# Sequence changes in a nanobody against a DapH/DapD/GlmU-related protein

The target was a DapH/DapD/GlmU-related protein from Micrococcaceae.

Target sequence: MYEKPIVIGSRAWLGTRVIVLPGAVLGNDVIVGSGSVVTKSLPPEGIYAGSPARLIRQRISLDSPVAER

Starting nanobody, numbered sequentially along the chain: QVQLQESGGGLVQAGGSLKLSCTASGLPSNFLSMGWFRQIARKKREFVASIWWSVGYTNYLDSVKGRFIISRDDAKNTLYLQMNSLKPEDTAVYYCAASLSAGRLYSASEVDYWGQGTQVTVSS

Predicted starting complex, target first:
Amino acid sequence: MYEKPIVIGSRAWLGTRVIVLPGAVLGNDVIVGSGSVVTKSLPPEGIYAGSPARLIRQRISLDSPVAER
Amino acid sequence: QVQLQESGGGLVQAGGSLKLSCTASGLPSNFLSMGWFRQIARKKREFVASIWWSVGYTNYLDSVKGRFIISRDDAKNTLYLQMNSLKPEDTAVYYCAASLSAGRLYSASEVDYWGQGTQVTVSS
């Protein structure tokens, strides 16, 4: 029997009715759309949605010369 | 005991290629990412590339994007860095790094375990 903690990174934003399964690690600065089901770990700085949650869009790196936000 | 052992460094002419390897042992089961940092002479270690181990998500320093390819082989517990189109400014000691942090492993402050480093020298 294994224990699978959920880890939610800093500054994560989860919409309403998001379900996170045991063992998932949500990376720092993720955005998870409402109604999503998170079945696997989500790398940081992405926008995820769906059942199962999948990457919708990668947030632009601070080091990218075209990513002024 | 965690050990990260780099190999594959050396001397190469500008425009050439090298492939670095980093074999890991003893990493805690909750590690999230591995990556490469480099130290150009007398400067702080700078981020080069990272990969979230389980899902394969990668990030690159802008100046190496398109030239360097990070990859991993889970069966061998080995991280790779394929370095193509090498330039003299890529000359540095390259360090394998591993992190338990939920970040993208962009900063050296996120690194929990370091390798010993391997020298890459690119001559003009």

All structures, and the effect of every swap, were inferred from computational predictions rather than measured.

Trial 1. W52K+Y57W+G103K underperformed the parent, our starting nanobody, in silico. In CDR2, W52 had rested against target V25, G27, P43 and P44, with Y57 sharing the two prolines, while G103 in CDR3 skimmed target N28 and P44. The variant could not be placed reliably. Lysine may be a poor substitute for a broad ring on this nonpolar patch, though any of the swaps could have contributed.

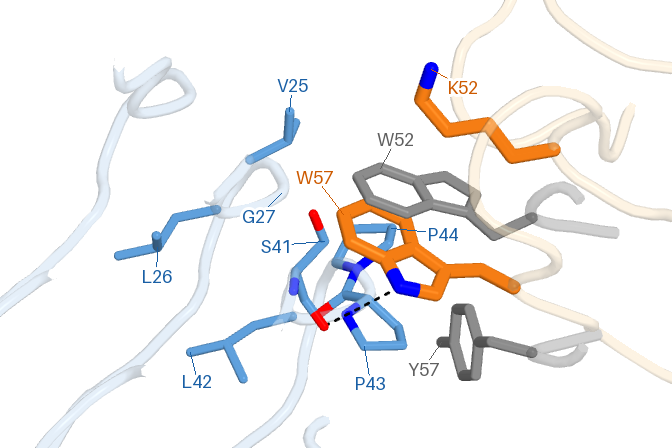
Y57W and W52K near target V25, G27, P43 and P44, with old side chains gray, new ones orange and target residues blue. Dashes in these pictures mark polar contacts in a single prediction; the description keeps to bonds found in a majority of the models.

Trial 2. With S101H+G103S+R104N, predicted affinity decreased. These CDR3 swaps changed two residues that brushed target N28 and removed an arginine that lay against target P44 and formed a salt bridge with E45. No dependable complex emerged. Asparagine is short and neutral, so losing the charge pair is one plausible cause.

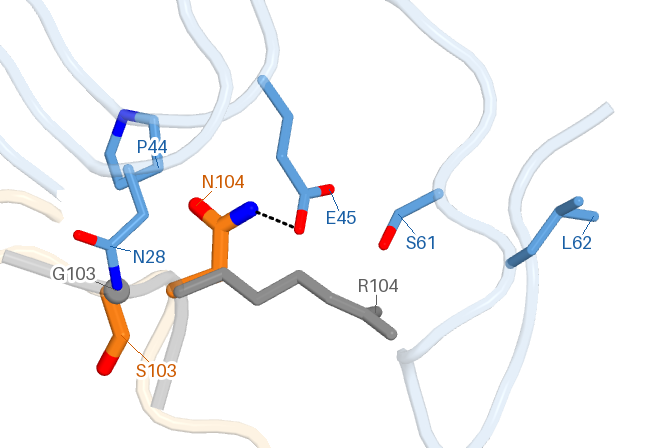
R104N and G103S beside target N28, P44 and E45.

Trial 3. L32N+G103S was a poorer predicted binder. L32, in CDR1, had made a hydrophobic contact with target V25, which a polar amide would suit less well. Serine also added a side chain where glycine came close to the target. With the variant's position uncertain, we cannot separate these effects.

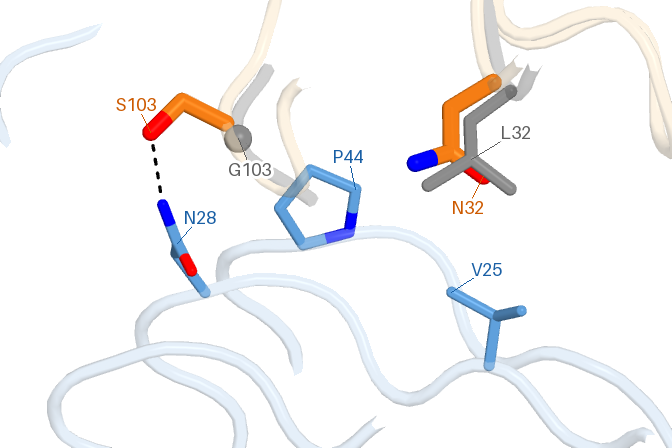
G103S and L32N with target V25, N28 and P44.

Trial 4. L32W+Y106F was computed to be unfavorable. Tryptophan kept position 32 hydrophobic but may have been too bulky beside target V25. In CDR3, Y106, which had only grazed target D63, lost its hydroxyl. The variant found no convincing fit.

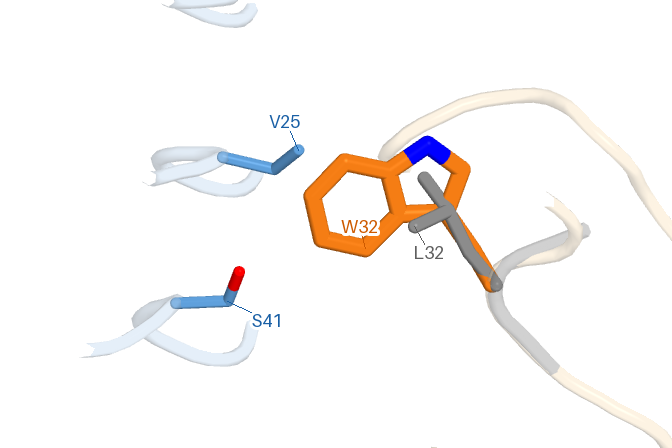
L32W overlaid on the parent's pose, near target V25 and S41.

Trial 5. A102P+Y106L+A108E, all in CDR3, left predicted affinity about the same, and the parent stayed. Like alanine, P102 sat against target G27 and made a backbone hydrogen bond with N28; it also reached G9. Proline has no amide hydrogen, so the binder presumably supplied the carbonyl for that bond. Neither L106 nor E108 engaged the target steadily.

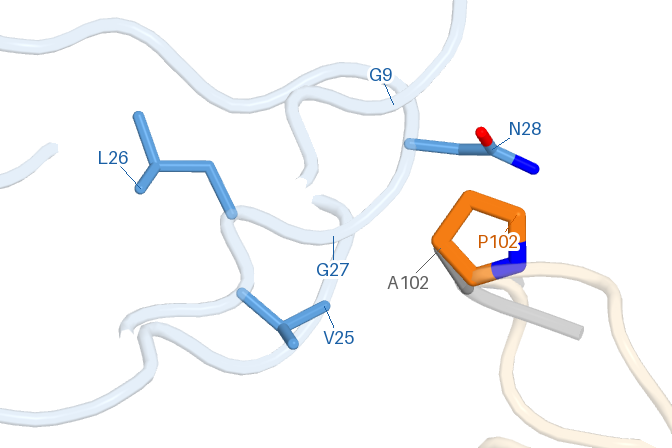
A102P beside target G9, G27 and N28.

Trial 6. G103T+R104A+D112A underperformed in silico. Alanine could not replace the arginine's salt bridge to target E45, and threonine put a branched side chain near target N28 and P44. D112, also in CDR3, had made no lasting contact. The complex became uncertain, again with positions 103 and 104 changed together.

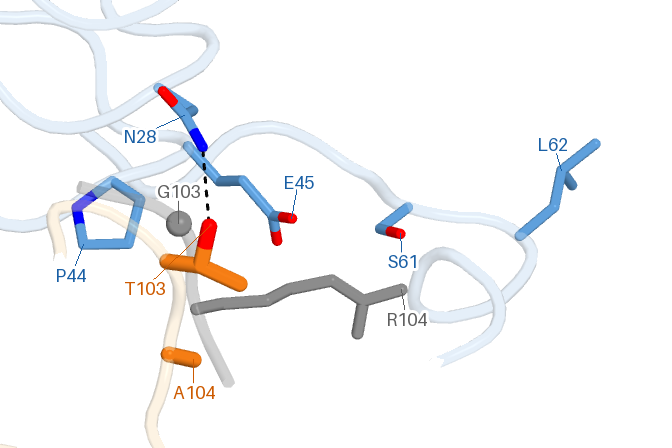
R104A and G103T near target N28, P44 and E45.

Trial 7. Predicted affinity fell with Y57D+R104G. Both original side chains had touched target P44, and no reliable arrangement survived their removal. Aspartate offers little nonpolar surface to a proline, and glycine cannot pair with target E45, so either loss could have mattered.

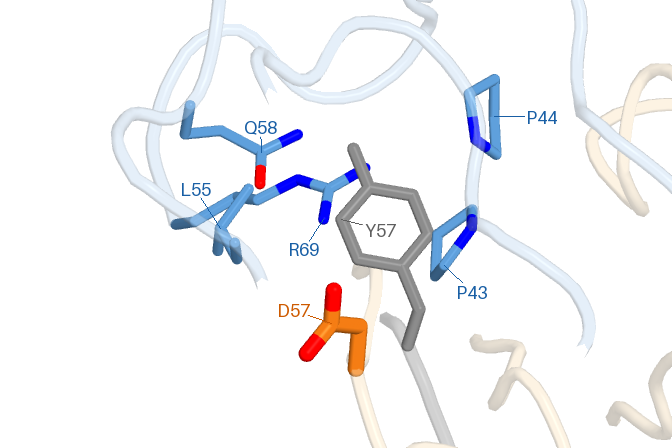
Y57D with target P43, P44 and Q58.

Trial 8. L32I+R104Q+Y106D made a poorer predicted binder. Isoleucine was a conservative choice beside target V25, but glutamine removed the charge facing target E45, and aspartate put a negative charge near target D63. Less favorable electrostatics is a reasonable guess, although the variant had no trustworthy pose to inspect.

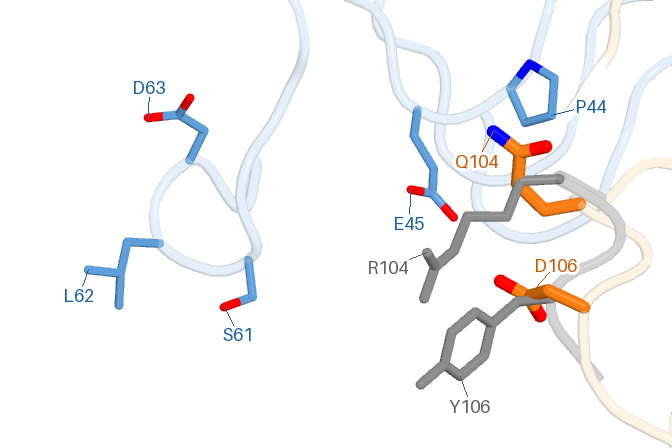
R104Q and Y106D near target P44, E45 and D63.

Trial 9. L32N+G103K was computed to be unfavorable, and its placement was unresolved. As in trial 3, the leucine against target V25 became polar while the glycine near target N28 and P44 grew. Both swaps recurred only in losing combinations, so neither can be blamed alone.

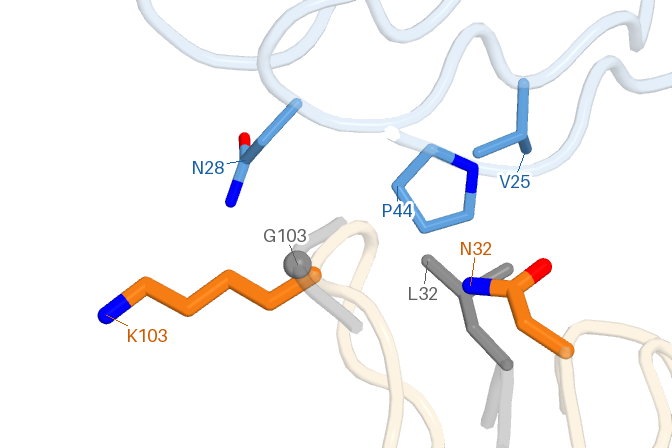
G103K and L32N beside target V25, N28 and P44.

Trial 10. Y57V+A102H underperformed the parent in silico, with no well-defined complex. Valine removed the ring that covered target P43 and P44. Histidine may have crowded the close backbone approach to target G27 and N28, where alanine and the compact proline had both fitted.

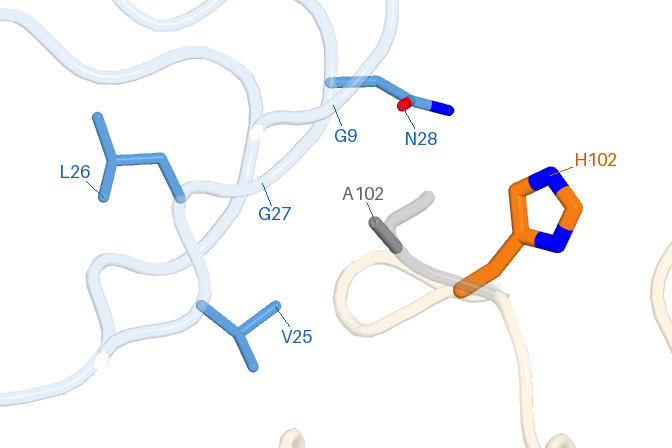
A102H overlaid on the parent's pose, near target G9, G27 and N28.

Trial 11. L32E+A102V lowered predicted affinity. Glutamate brought a charge to the nonpolar contact with target V25, and valine branched right beside the backbone that bonded to target N28. Either might have disturbed the fit, but the prediction was too uncertain to say which.

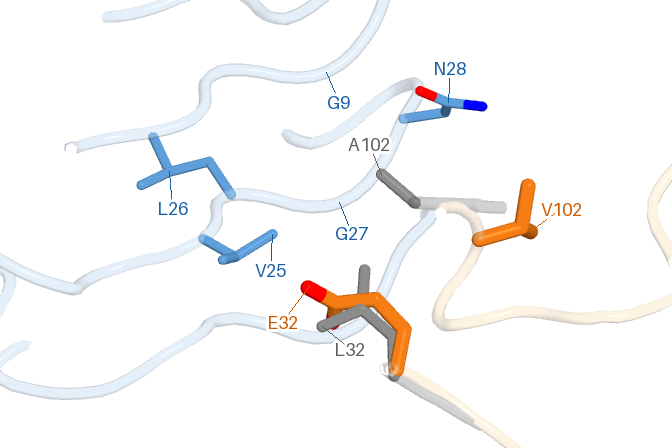
A102V and L32E overlaid on the parent's pose, near target V25, G27 and N28.

Trial 12. S54D+V55I, both in CDR2, outperformed the starting design in silico and became the parent. V55 had only brushed target S41 and P43, whereas isoleucine, one carbon larger, settled against both. D54, like the serine, made no steady contact here. Fuller packing is the visible explanation, though the swaps were not tested separately.

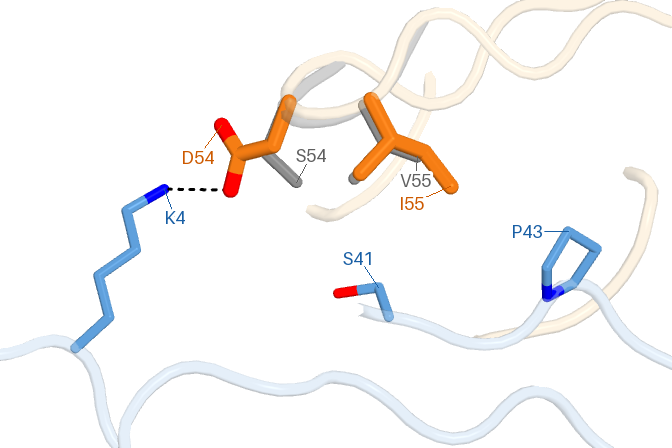
V55I and S54D near target K4, S41 and P43, with the old binder laid onto the new pose.

Trial 13. With Y106T alone, predicted affinity increased, and the swap was carried forward. In the new parent, Y106 had leaned on target P65, yet threonine made no persistent contact. The contacts do not explain this gain, but the tyrosine was evidently dispensable.

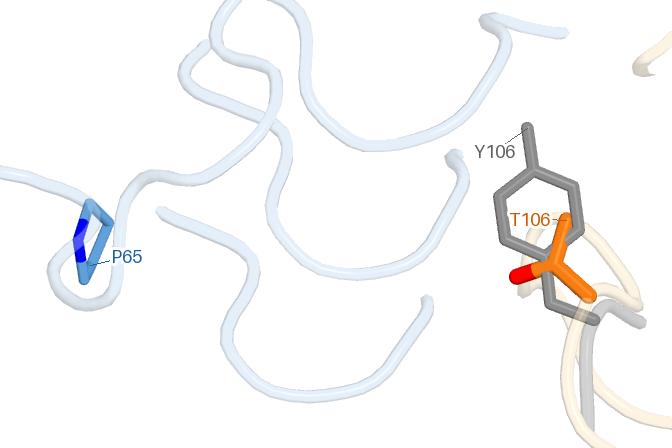
Y106T near target P65.

Trial 14. W52M+R104A was a far poorer predicted binder and could not be positioned reliably. Flexible methionine replaced the flat ring spanning target V25, G27, P43 and P44, while alanine gave up the packing and charge pairing with target E45. The large drop probably reflected losing one or both of these central contacts.

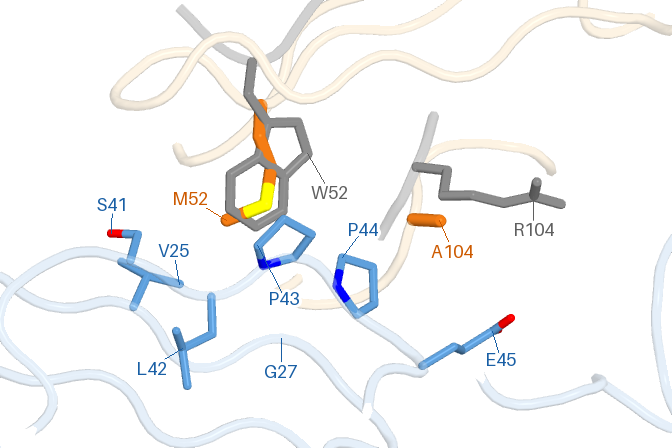
W52M and R104A with target V25, G27, P43, P44 and E45.

Trial 15. Y57R was computed to be strongly unfavorable. This single swap removed the ring lying against target P43 and P44, and it was enough to leave the complex undefined. Aromatic faces pair well with proline rings, and a flexible, charged side chain apparently could not do the same job.

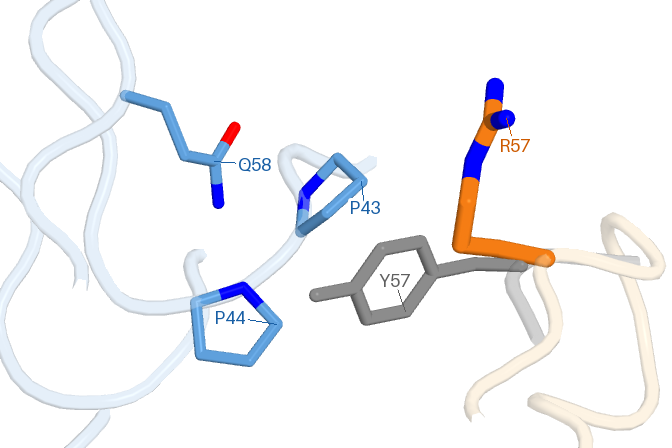
Y57R overlaid on the parent's pose, near target P43, P44 and Q58.

Trial 16. Predicted affinity decreased sharply with L32V+W52V+R104Y, and no credible pose remained. Two side chains contacting target V25 shrank at once, and tyrosine could not form the salt bridge to target E45. Valine at 52 could cover little of the tryptophan's footprint, but the individual costs were unresolved.

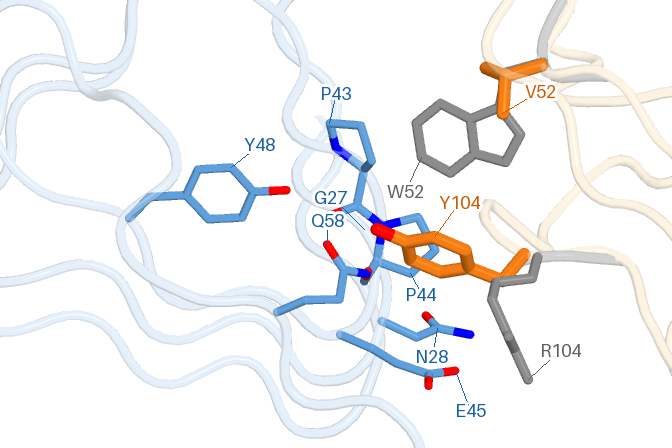
R104Y and W52V overlaid on the parent's pose, near target G27, P43, P44 and E45.

Trial 17. Y57F performed about as well as the parent in silico and was not kept. Phenylalanine preserved the contacts with target P43 and P44. Set beside trial 15, this suggests that the ring mattered and the hydroxyl added little.

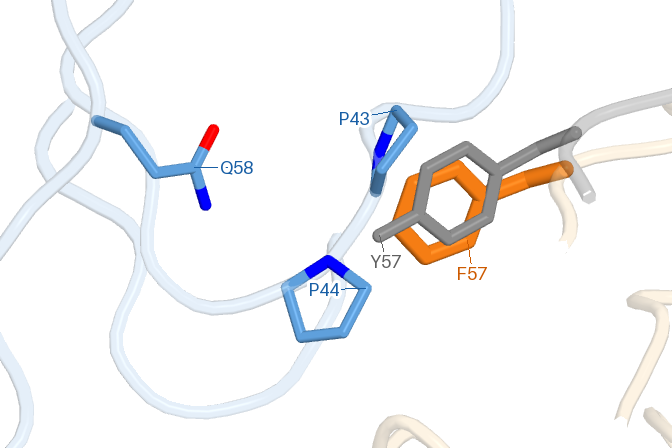
Y57F beside target P43, P44 and Q58.

Trial 18. S29Q+L32V+T106R was a better predicted binder and became the parent. In CDR1, Q29 reached target P5, where serine had made no steady contact, and V32 still met target V25. R106 stayed off the interface, while the binder's W52 gained contact with target S41. The broader footprint may explain the gain, though no swap was isolated. L32V, also present in trial 16, was therefore tolerable with W52 and R104 intact.

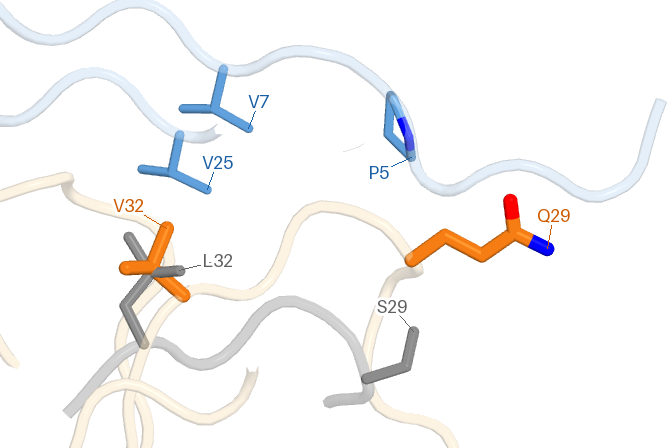
L32V and S29Q near target P5, V7 and V25.

That last design was the best overall, carrying S29Q+L32V+S54D+V55I+Y106R. It far outperformed the start in silico, although its interface was predicted with only moderate confidence. In this model, D54 formed a hydrogen bond with target S41, and W52 also touched target L42.

Final sequence: QVQLQESGGGLVQAGGSLKLSCTASGLPQNFVSMGWFRQIARKKREFVASIWWDIGYTNYLDSVKGRFIISRDDAKNTLYLQMNSLKPEDTAVYYCAASLSAGRLRSASEVDYWGQGTQVTVSS

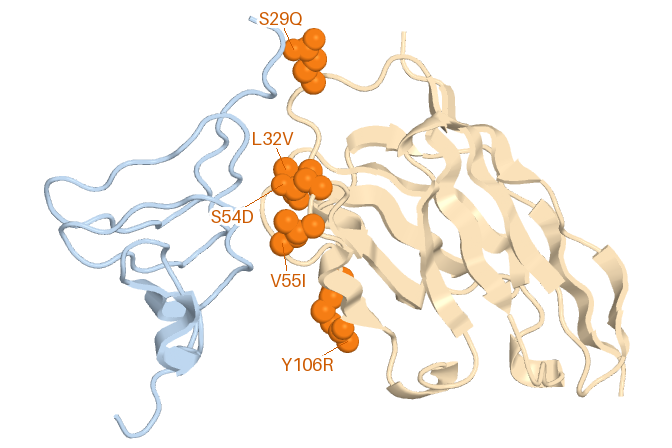
The final complex, with the target pale blue, the binder pale orange and side chains that differ from the start as orange spheres.

So what did this target want? The predictions favored aromatic cover for its nonpolar loop surface: binder W52 across target V25, G27, P43 and P44, and tyrosine or phenylalanine at 57 against the two prolines. In CDR3, they favored R104 opposite target E45, a compact alanine or proline at 102 for the backbone bond to target N28, and glycine at 103. Around this core, they favored leucine or valine at 32 against target V25, I55 and D54 by target S41, and Q29 toward target P5. Position 106 needed no direct contact.

The clearest swap to avoid was arginine for the ring at 57. Every variant that replaced W52, G103 or R104, or put a polar or very bulky residue at 32, also underperformed in silico, but always alongside other swaps, so those cautions are less certain.